# A minibinder against a bacterial DinB-like protein

The starting design is a helical minibinder of 91 residues, set against a bacterial DinB-like domain-containing protein.

Target sequence: MGEHVLSDRELLFRFLSGAKQLQGIVENLPEAELDLSREPDTWSIRQIVHHLADDGDVWSMCIKKAIAIPGAIVRFEGFPGNRPWAAALEFDKRPIGTALELITAHRRYLGELLEHFSSAWGRIVRLANSAGEVVQEMSVREMVEMLADHMWGHIAKIEAILHGMHNGPGPFGLPWLILFVLGC

Starting binder: MSRRDRAIRRIIRRALRRIIRNIDEVEASEDFLKEIIELVKFVISITRDEEDKRLIRRSLKRVKRFEPDSDHGILQFQIVRLLKLLERRLR

Predicted complex (target, then binder):
């Protein structure tokens, strides 16, 4: 069982460097390129940037809660999911400048906070379902890792869009049935 | 491990990566959750390590404690965590 665990410093670097990379890729893109998507009915770069801003906003508050109120219960009541959220706030129509500033500011602010509270990486929040049951705990470290991975994952999608790379069949272009038949 | 077994695992890991890459824009409907559950059951059936099986089953049980209608956003996040666990344990 060889698990590679990044040090807190390495993880923070990955978290911060992702935001810098995103900024470098998208901040000077022409409007027409912001509206490119990999395939019909998939998100454009514009939509991805707004998604990253709002997703980061939600999880930044969770991280602050874990630091300030260890063990705090967190719920996401009323959040309709990523796709309806993106539609309701018209991610496909708005300029990205302020969203990018928000992403950058959130990451820098959290970085400063984590350097100040260097012993807080193990502090947790408790995630509850709509019935009020605590289902899972997440540490500051786990949330920072999730946000870093999420950012780099979307950076890879943005680069694929800009380079004109086709997805083969989409993520669901491989019939699920074929997968199950192979193992049976 | 046979050549066939390795090939099956590679196919599944590729499918997992494709789902994870695009999951944020997918509506996490009841039908989508059912498909995810079937994929997880299949991965369990080909997993040899008993501790890996237990970890995957526990994660699946956790996902099932969220309701598609009222927990939609957090359910999506929980599905991503489960799929990443599958990807890490399929070697």
């Amino acid at each position: 069982m060889g698990e590679h665990v990044l040090s807190d410093r390495e993880l923070l670097f990955r978290f911060l460097s992702g935001a810098k990379q995103l900024q470098g890729i998208v901040e000077n893109l022409p409007e027409a390129e912001l509206d490119l998507s990999r395939e019909p009915d998939t998100w454009s770069i514009r939509q991805i940037v707004h998604h990253l801003a709002d997703d980061g906003d939600v999880w930044s508050m969770c991280i602050k809660k874990a630091i300030a109120i260890p063990g705090a219960i967190v719920r996401f009541e009323g959040f309709p999911g990523n796709r309806p959220w993106a539609a309701a706030l018209e991610f496909d129509k708005r300029p990205i400048g302020t969203a990018l500033e928000l992403i950058t500011a959130h990451r820098r602010y959290l970085g400063e906070l984590l350097e100040h509270f260097s012993s807080a990486w193990g502090r947790i929040v408790r995630l509850a379902n709509s019935a009020g049951e605590v289902v899972q705990e997440m540490s500051v470290r786990e949330m920072v890792e999730m946000l870093a991975d999420h950012m780099w994952g979307h950076i890879a999608k943005i680069e694929a869009i800009l380079h004109g790379m086709h997805n083969g069949p989409g993520p669901f272009g491989l019939p699920w049935l074929i997968l199950f038949v192979l193992g049976c | 491990m046979s050549r066939r077994d390795r090939a099956i695992r590679r196919i599944i890991r590729r499918a997992l990566r494709r789902i994870i890459r695009n999951i944020d824009e997918v509506e996490a409907s009841e039908d989508f959750l059912k498909e995810i559950i079937e994929l997880v059951k299949f991965v369990i059936s080909i997993t040899r390590d008993e501790e890996d099986k237990r970890l995957i089953r526990r994660s699946l049980k956790r996902v099932k404690r969220f309701e598609p209608d009222s927990d939609h956003g957090i359910l999506q996040f929980q599905i991503v965590r489960l799929l990443k666990l599958l990807e890490r344990r399929l070697r």

From the binder's first helix, Asp24 hydrogen-bonds to target His51, His150 and His154, while Glu25 pairs with target Lys157. Binder Arg62, Arg65 and Phe66 lie against a target strand and loop around Val135. On the fourth helix, binder Asp71 meets target Ser130, and binder Phe77 rests on target Trp59, Met138 and Met146.

All structures and binding outcomes here are computed, and none is measured. Each variant makes replacements in the best binder so far, the incumbent, and is compared with it.

## The fourth helix

The first variant combines Ile74→Lys and Phe77→Ile, and its predicted hold on the target is far looser. Ile74 lay against target Phe76, and Phe77 against the tryptophan and methionines, but the variant has no reliable pose. Placing a charge on a nonpolar surface may be costly, though the two replacements cannot be judged separately.

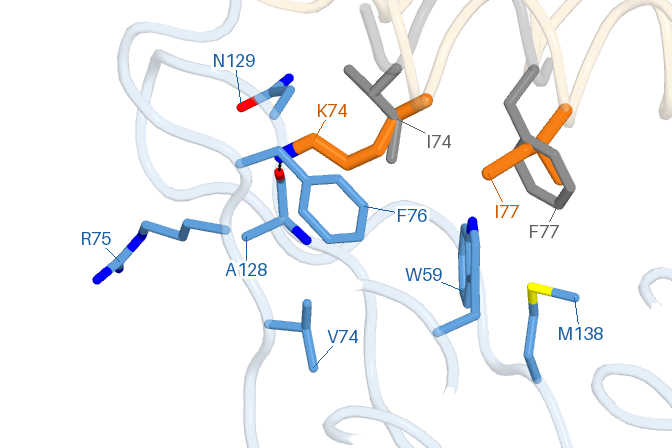
Ile74→Lys and Phe77→Ile near target Trp59, Phe76 and Met138, with old side chains gray, new ones orange and target residues blue. The close-ups each come from a single predicted structure, whose polar contacts are dashed; a bond that most other predictions lack is treated as absent in the text.

Relative to the incumbent, Arg81→Met makes the modelled interaction neither stronger nor weaker. The arginine only grazes target Gln136, Met138 and Glu142, and methionine finds no lasting contact, so little seems to be at stake.

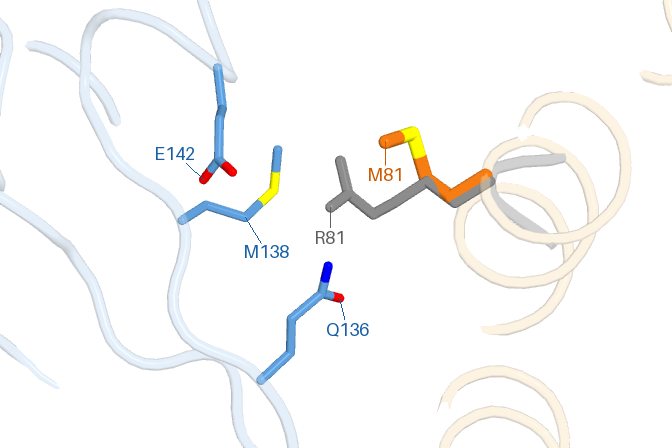
Arg81→Met beside target Gln136, Met138 and Glu142.

## The first and third helices

Arg21→Glu with Arg65→Glu is computed to be about equivalent to the incumbent. Position 21 no longer holds a like charge near target Arg38, but stops packing on target Lys157. Position 65 loses its salt bridge to target Glu133 while keeping contact with Asn129 and Val135. Gains and losses may cancel.

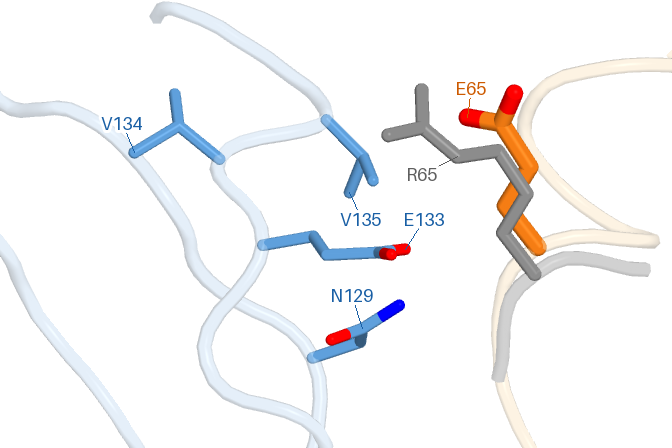
Arg65→Glu among target Asn129, Glu133, Val134 and Val135.

The model indicates that Arg18→Leu leaves the interface about as strong as before. Arginine skims target Gly168 and Pro169, whereas leucine settles on target Leu177. The nonpolar pairing is reasonable but earns no promotion, and the starting design remains the incumbent.

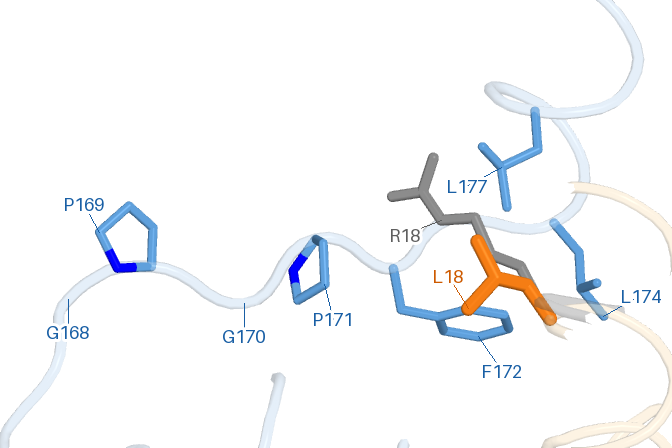
Arg18→Leu near target Gly168, Pro169 and Leu177.

## Along the fourth helix

Should the binder carry Asp71→Asn, its affinity is expected to fall. Aspartate packs against target Asn129 and Ser130 and hydrogen-bonds to the serine. Asparagine makes only glancing contact, and the binder shifts. The shapes are similar, so the loop probably prefers a charged carboxylate to a neutral amide.

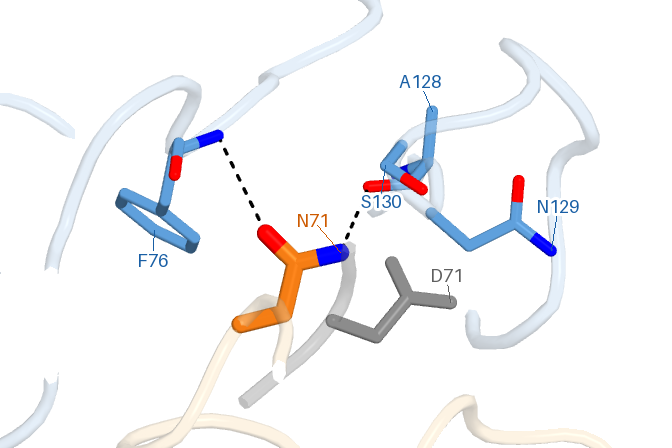
Asp71→Asn near target Asn129 and Ser130, with the old binder superimposed on the new pose.

With Phe77→Val, the predicted hold is tighter. Valine touches the same target residues as the ring did: Trp59, Met138 and Met146. Nearby, binder His72, Gln78 and Arg81 gain packing on target Phe79, Gln136 and Met138, respectively. A smaller side chain may let the helix seat more closely. This variant becomes the incumbent.

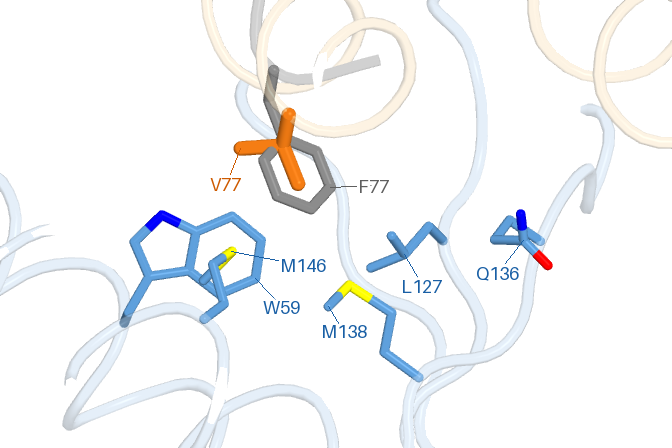
Phe77→Val against target Trp59, Met138 and Met146.

## The target's loops

Relative to the new incumbent, Arg62→Asn with Asp71→Tyr makes the modelled interaction much weaker. Position 62 nearly loses touch with target Val135. Tyrosine lies on target Phe76 and abandons the hydrogen bonds to target Ser130, as does binder Ser70. The earlier asparagine result makes position 71 the likelier cause, although this pair does not isolate it.

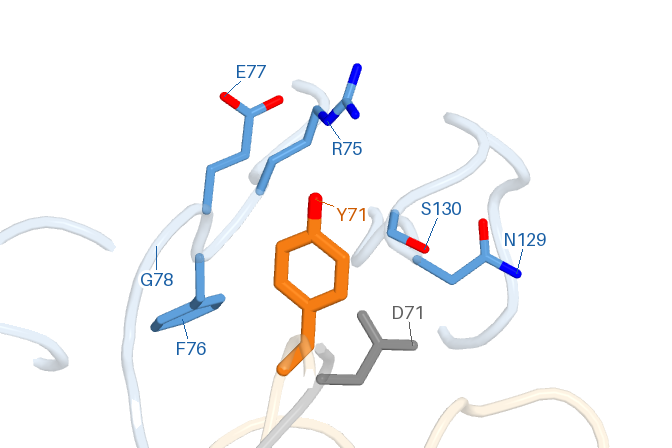
Asp71→Tyr near target Phe76, Asn129 and Ser130.

Glu25→Asn with His72→Lys is computed to be far worse. Glutamate packs on target Thr42 and Trp43, bonds to the Trp43 backbone and pairs with target Lys157. The shorter, neutral asparagine keeps none of these firmly. Lysine at 72 retains target Pro80 and Gly81 but loses Phe79. Either change could contribute.

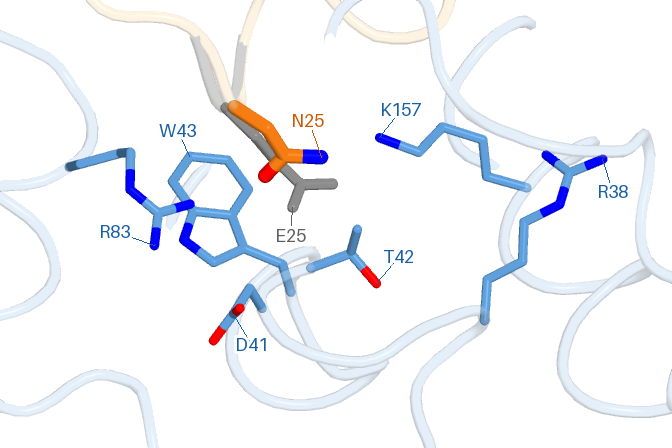
Glu25→Asn near target Thr42, Trp43 and Lys157.

According to the model, Val26→Ser with Glu67→His leaves binding essentially intact. Position 26 gives up its contact with target Phe172, and position 67 only brushes the loop at target Ser130 in either form. Both binder loop positions appear tolerant.

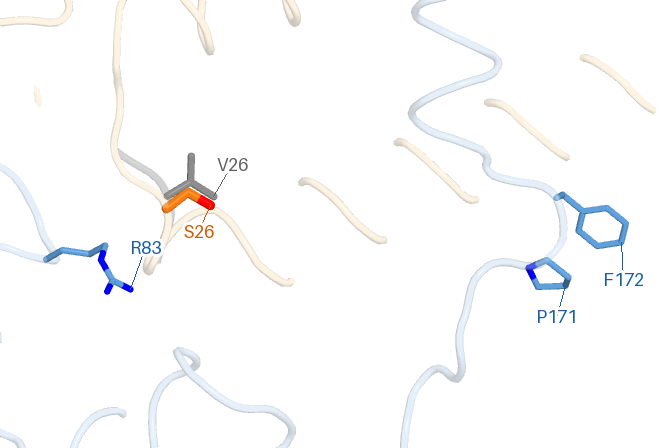
Val26→Ser near target Arg83, Pro171 and Phe172.

## The target's C-terminal region and Val135 strand

If the binder carries Ile19→Asn and Arg65→His, its affinity is expected to fall sharply. Asn19 meets target Leu174, where isoleucine had no stable contact. His65 loses the salt bridge to target Glu133, and binder Gln78 loses its bond to target Gln136. The Glu65 variant lacked that bridge without net cost, so the contacts do not fully explain the drop. Asparagine, a poor helix former, may unsettle the first helix.

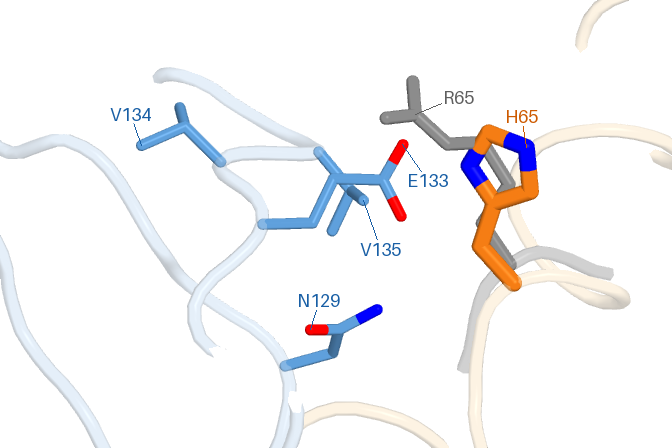
Arg65→His among target Asn129, Glu133 and Val135.

Under Arg18→Leu and Asn22→Asp, the predicted hold tightens. Leucine packs on target Pro169 and Leu177. Aspartate turns a marginal position into a salt bridge with target Arg38 and a contact with Pro171. Binder Arg21 also gains backbone partners in target Asn167 and Pro169. Leu18 alone was neutral in the starting design, which suggests that Asp22, or the combination, matters. Both are carried forward.

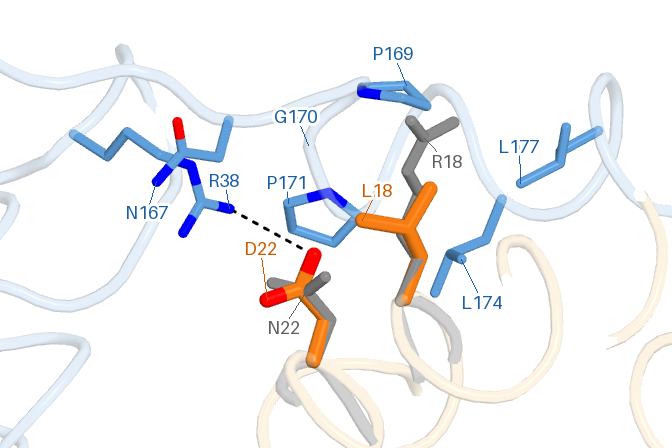
Arg18→Leu and Asn22→Asp near target Arg38, Pro169, Pro171 and Leu177.

Against this incumbent, Ser59→Gln with Arg62→Asn makes the modelled interaction stronger. Serine had no consistent partner, while the longer glutamine reaches target Gln136 with a hydrogen bond. Asn62 keeps target Val135 but releases Gln136, perhaps making room. Binder Val26 and Phe32 gain target Leu174, although Asp22 loses its bridge to target Arg38. Credit belongs to the pair, and both are kept. That Asn62 is acceptable here adds to the suspicion of Tyr71 earlier.

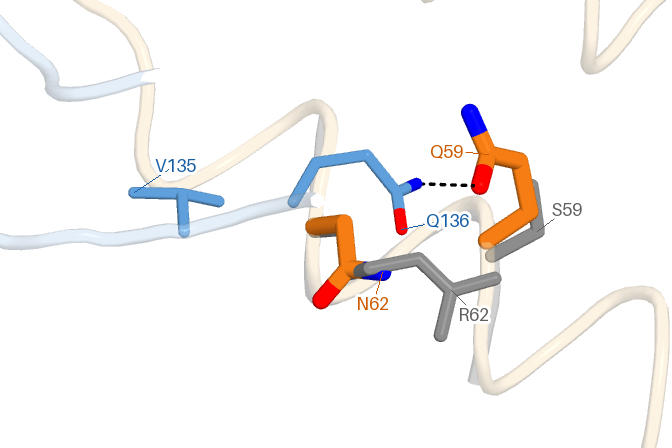
Ser59→Gln and Arg62→Asn beside target Val135 and Gln136.

## Around target Phe76 and the binder's loops

Gly73→Lys with Ile74→Leu is computed to match the incumbent. Lysine adds a salt bridge to target Asp55 and packs on Phe76 and Phe79. Leucine keeps target Phe76 and Leu127, exchanging Arg75 for Trp59. Meanwhile binder Val26 and Phe32 release target Leu174, possibly offsetting the gains. Neither replacement is kept.

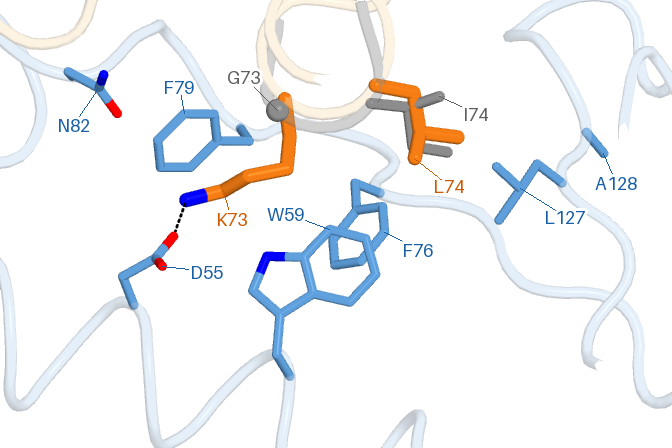
Gly73→Lys and Ile74→Leu among target Asp55, Trp59, Phe76, Phe79 and Leu127.

The model indicates that Phe66→Trp greatly weakens the interface. Phenylalanine packs on target Asn129 and Val135, but tryptophan holds no steady contact, and binder Asn62 loses Val135 too. The larger ring probably does not fit the space.

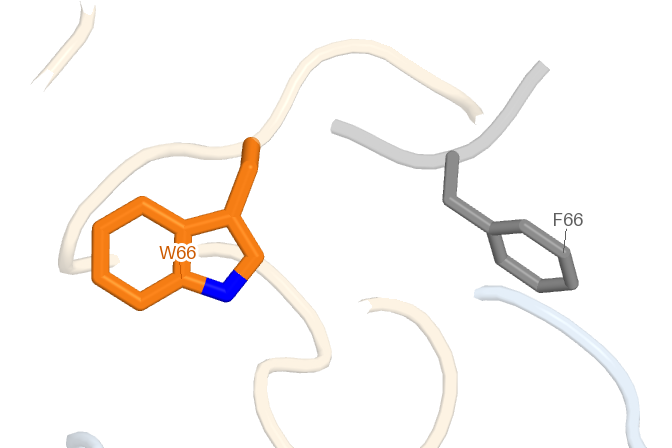
Phe66→Trp with the old binder superimposed on the new pose and no target residue near enough to draw.

Should the binder carry Arg48→Pro, its affinity is expected to hold steady. Neither residue engages the target, and this binder loop apparently accommodates proline's restricted backbone.

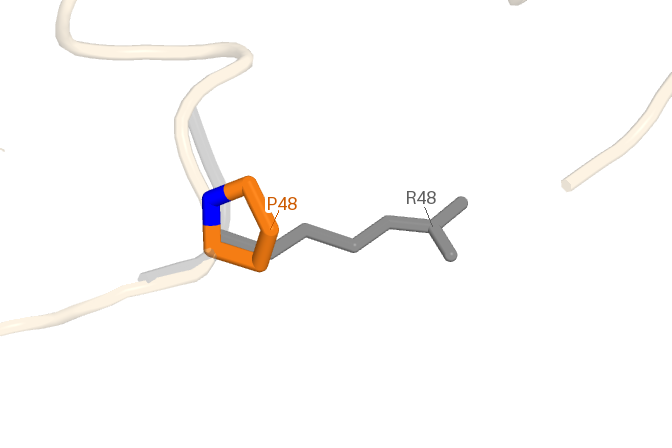
Arg48→Pro, with no target residue near enough to draw.

## The second helix and position 65

With Glu35→Leu and Arg65→Lys, the predicted hold is neither tighter nor looser. Leucine keeps target Pro175 and Ile178 and adds Leu179. Lysine preserves the positive charge, the bridge to target Glu133 and the contacts with Asn129 and Val135. Largely the same work gets done, and the incumbent stands.

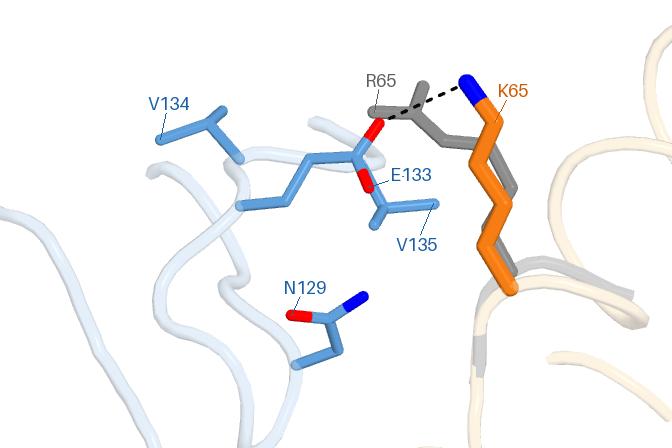
Arg65→Lys among target Asn129, Glu133 and Val135.

Relative to the incumbent, Glu38→Met leaves the modelled interaction about as strong. Methionine packs on target Leu182, which glutamate only grazes. As at position 35, extra nonpolar contact brings no clear advantage.

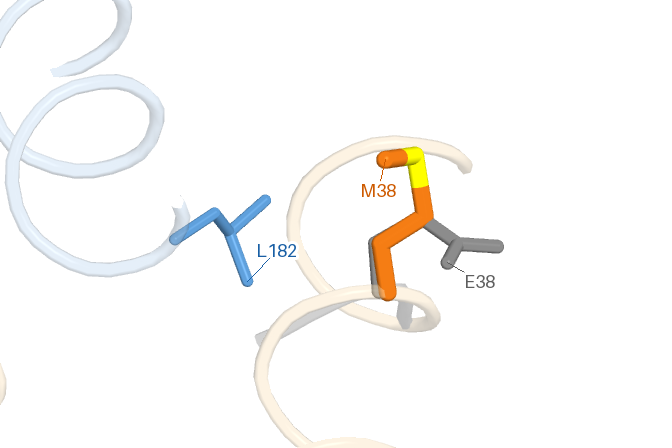
Glu38→Met beside target Leu182.

## What the target asks of a binder

The best design carries Arg18→Leu, Asn22→Asp, Ser59→Gln, Arg62→Asn and Phe77→Val. It is predicted to bind far better than the starting design, with a confidently modelled interface.

Final binder: MSRRDRAIRRIIRRALRLIIRDIDEVEASEDFLKEIIELVKFVISITRDEEDKRLIRRQLKNVKRFEPDSDHGILQVQIVRLLKLLERRLR

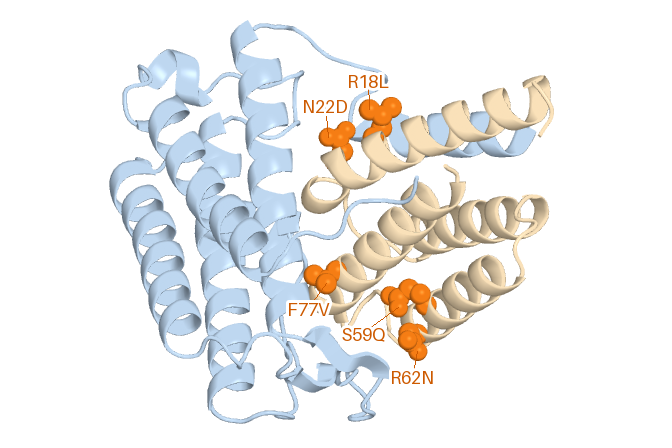
The final complex, with the target pale blue, the binder pale orange and side chains that differ from the start as orange spheres.

The predictions favor an acidic stretch on the binder's first helix. Asp24, never replaced, bonds to the target's histidines, while Asp22 and Glu25 both pair with target Lys157 in the final model. Nonpolar binder residues, including Leu18, Ile19, Phe32, Leu39 and Phe42, cover the target's C-terminal helical surface from Leu174 to Leu182.

Elsewhere, fit appears to matter more than bulk. The models prefer valine to phenylalanine at binder position 77, phenylalanine to tryptophan at 66, and aspartate at 71, facing target Ser130. They also favor the amides Gln59 and Asn62 together along the target's Val135 and Gln136. Position 74 accepts isoleucine or leucine, and the variants suggest either arginine or lysine can serve at 65.

The clearest replacements to avoid are Trp66 and Asn71. Tyr71, Lys74 with Ile77, Asn25 with Lys72, and Asn19 with His65 are also suspect, though each comes from a double variant. Additional nonpolar contact at binder positions 35 and 38 brings no predicted gain.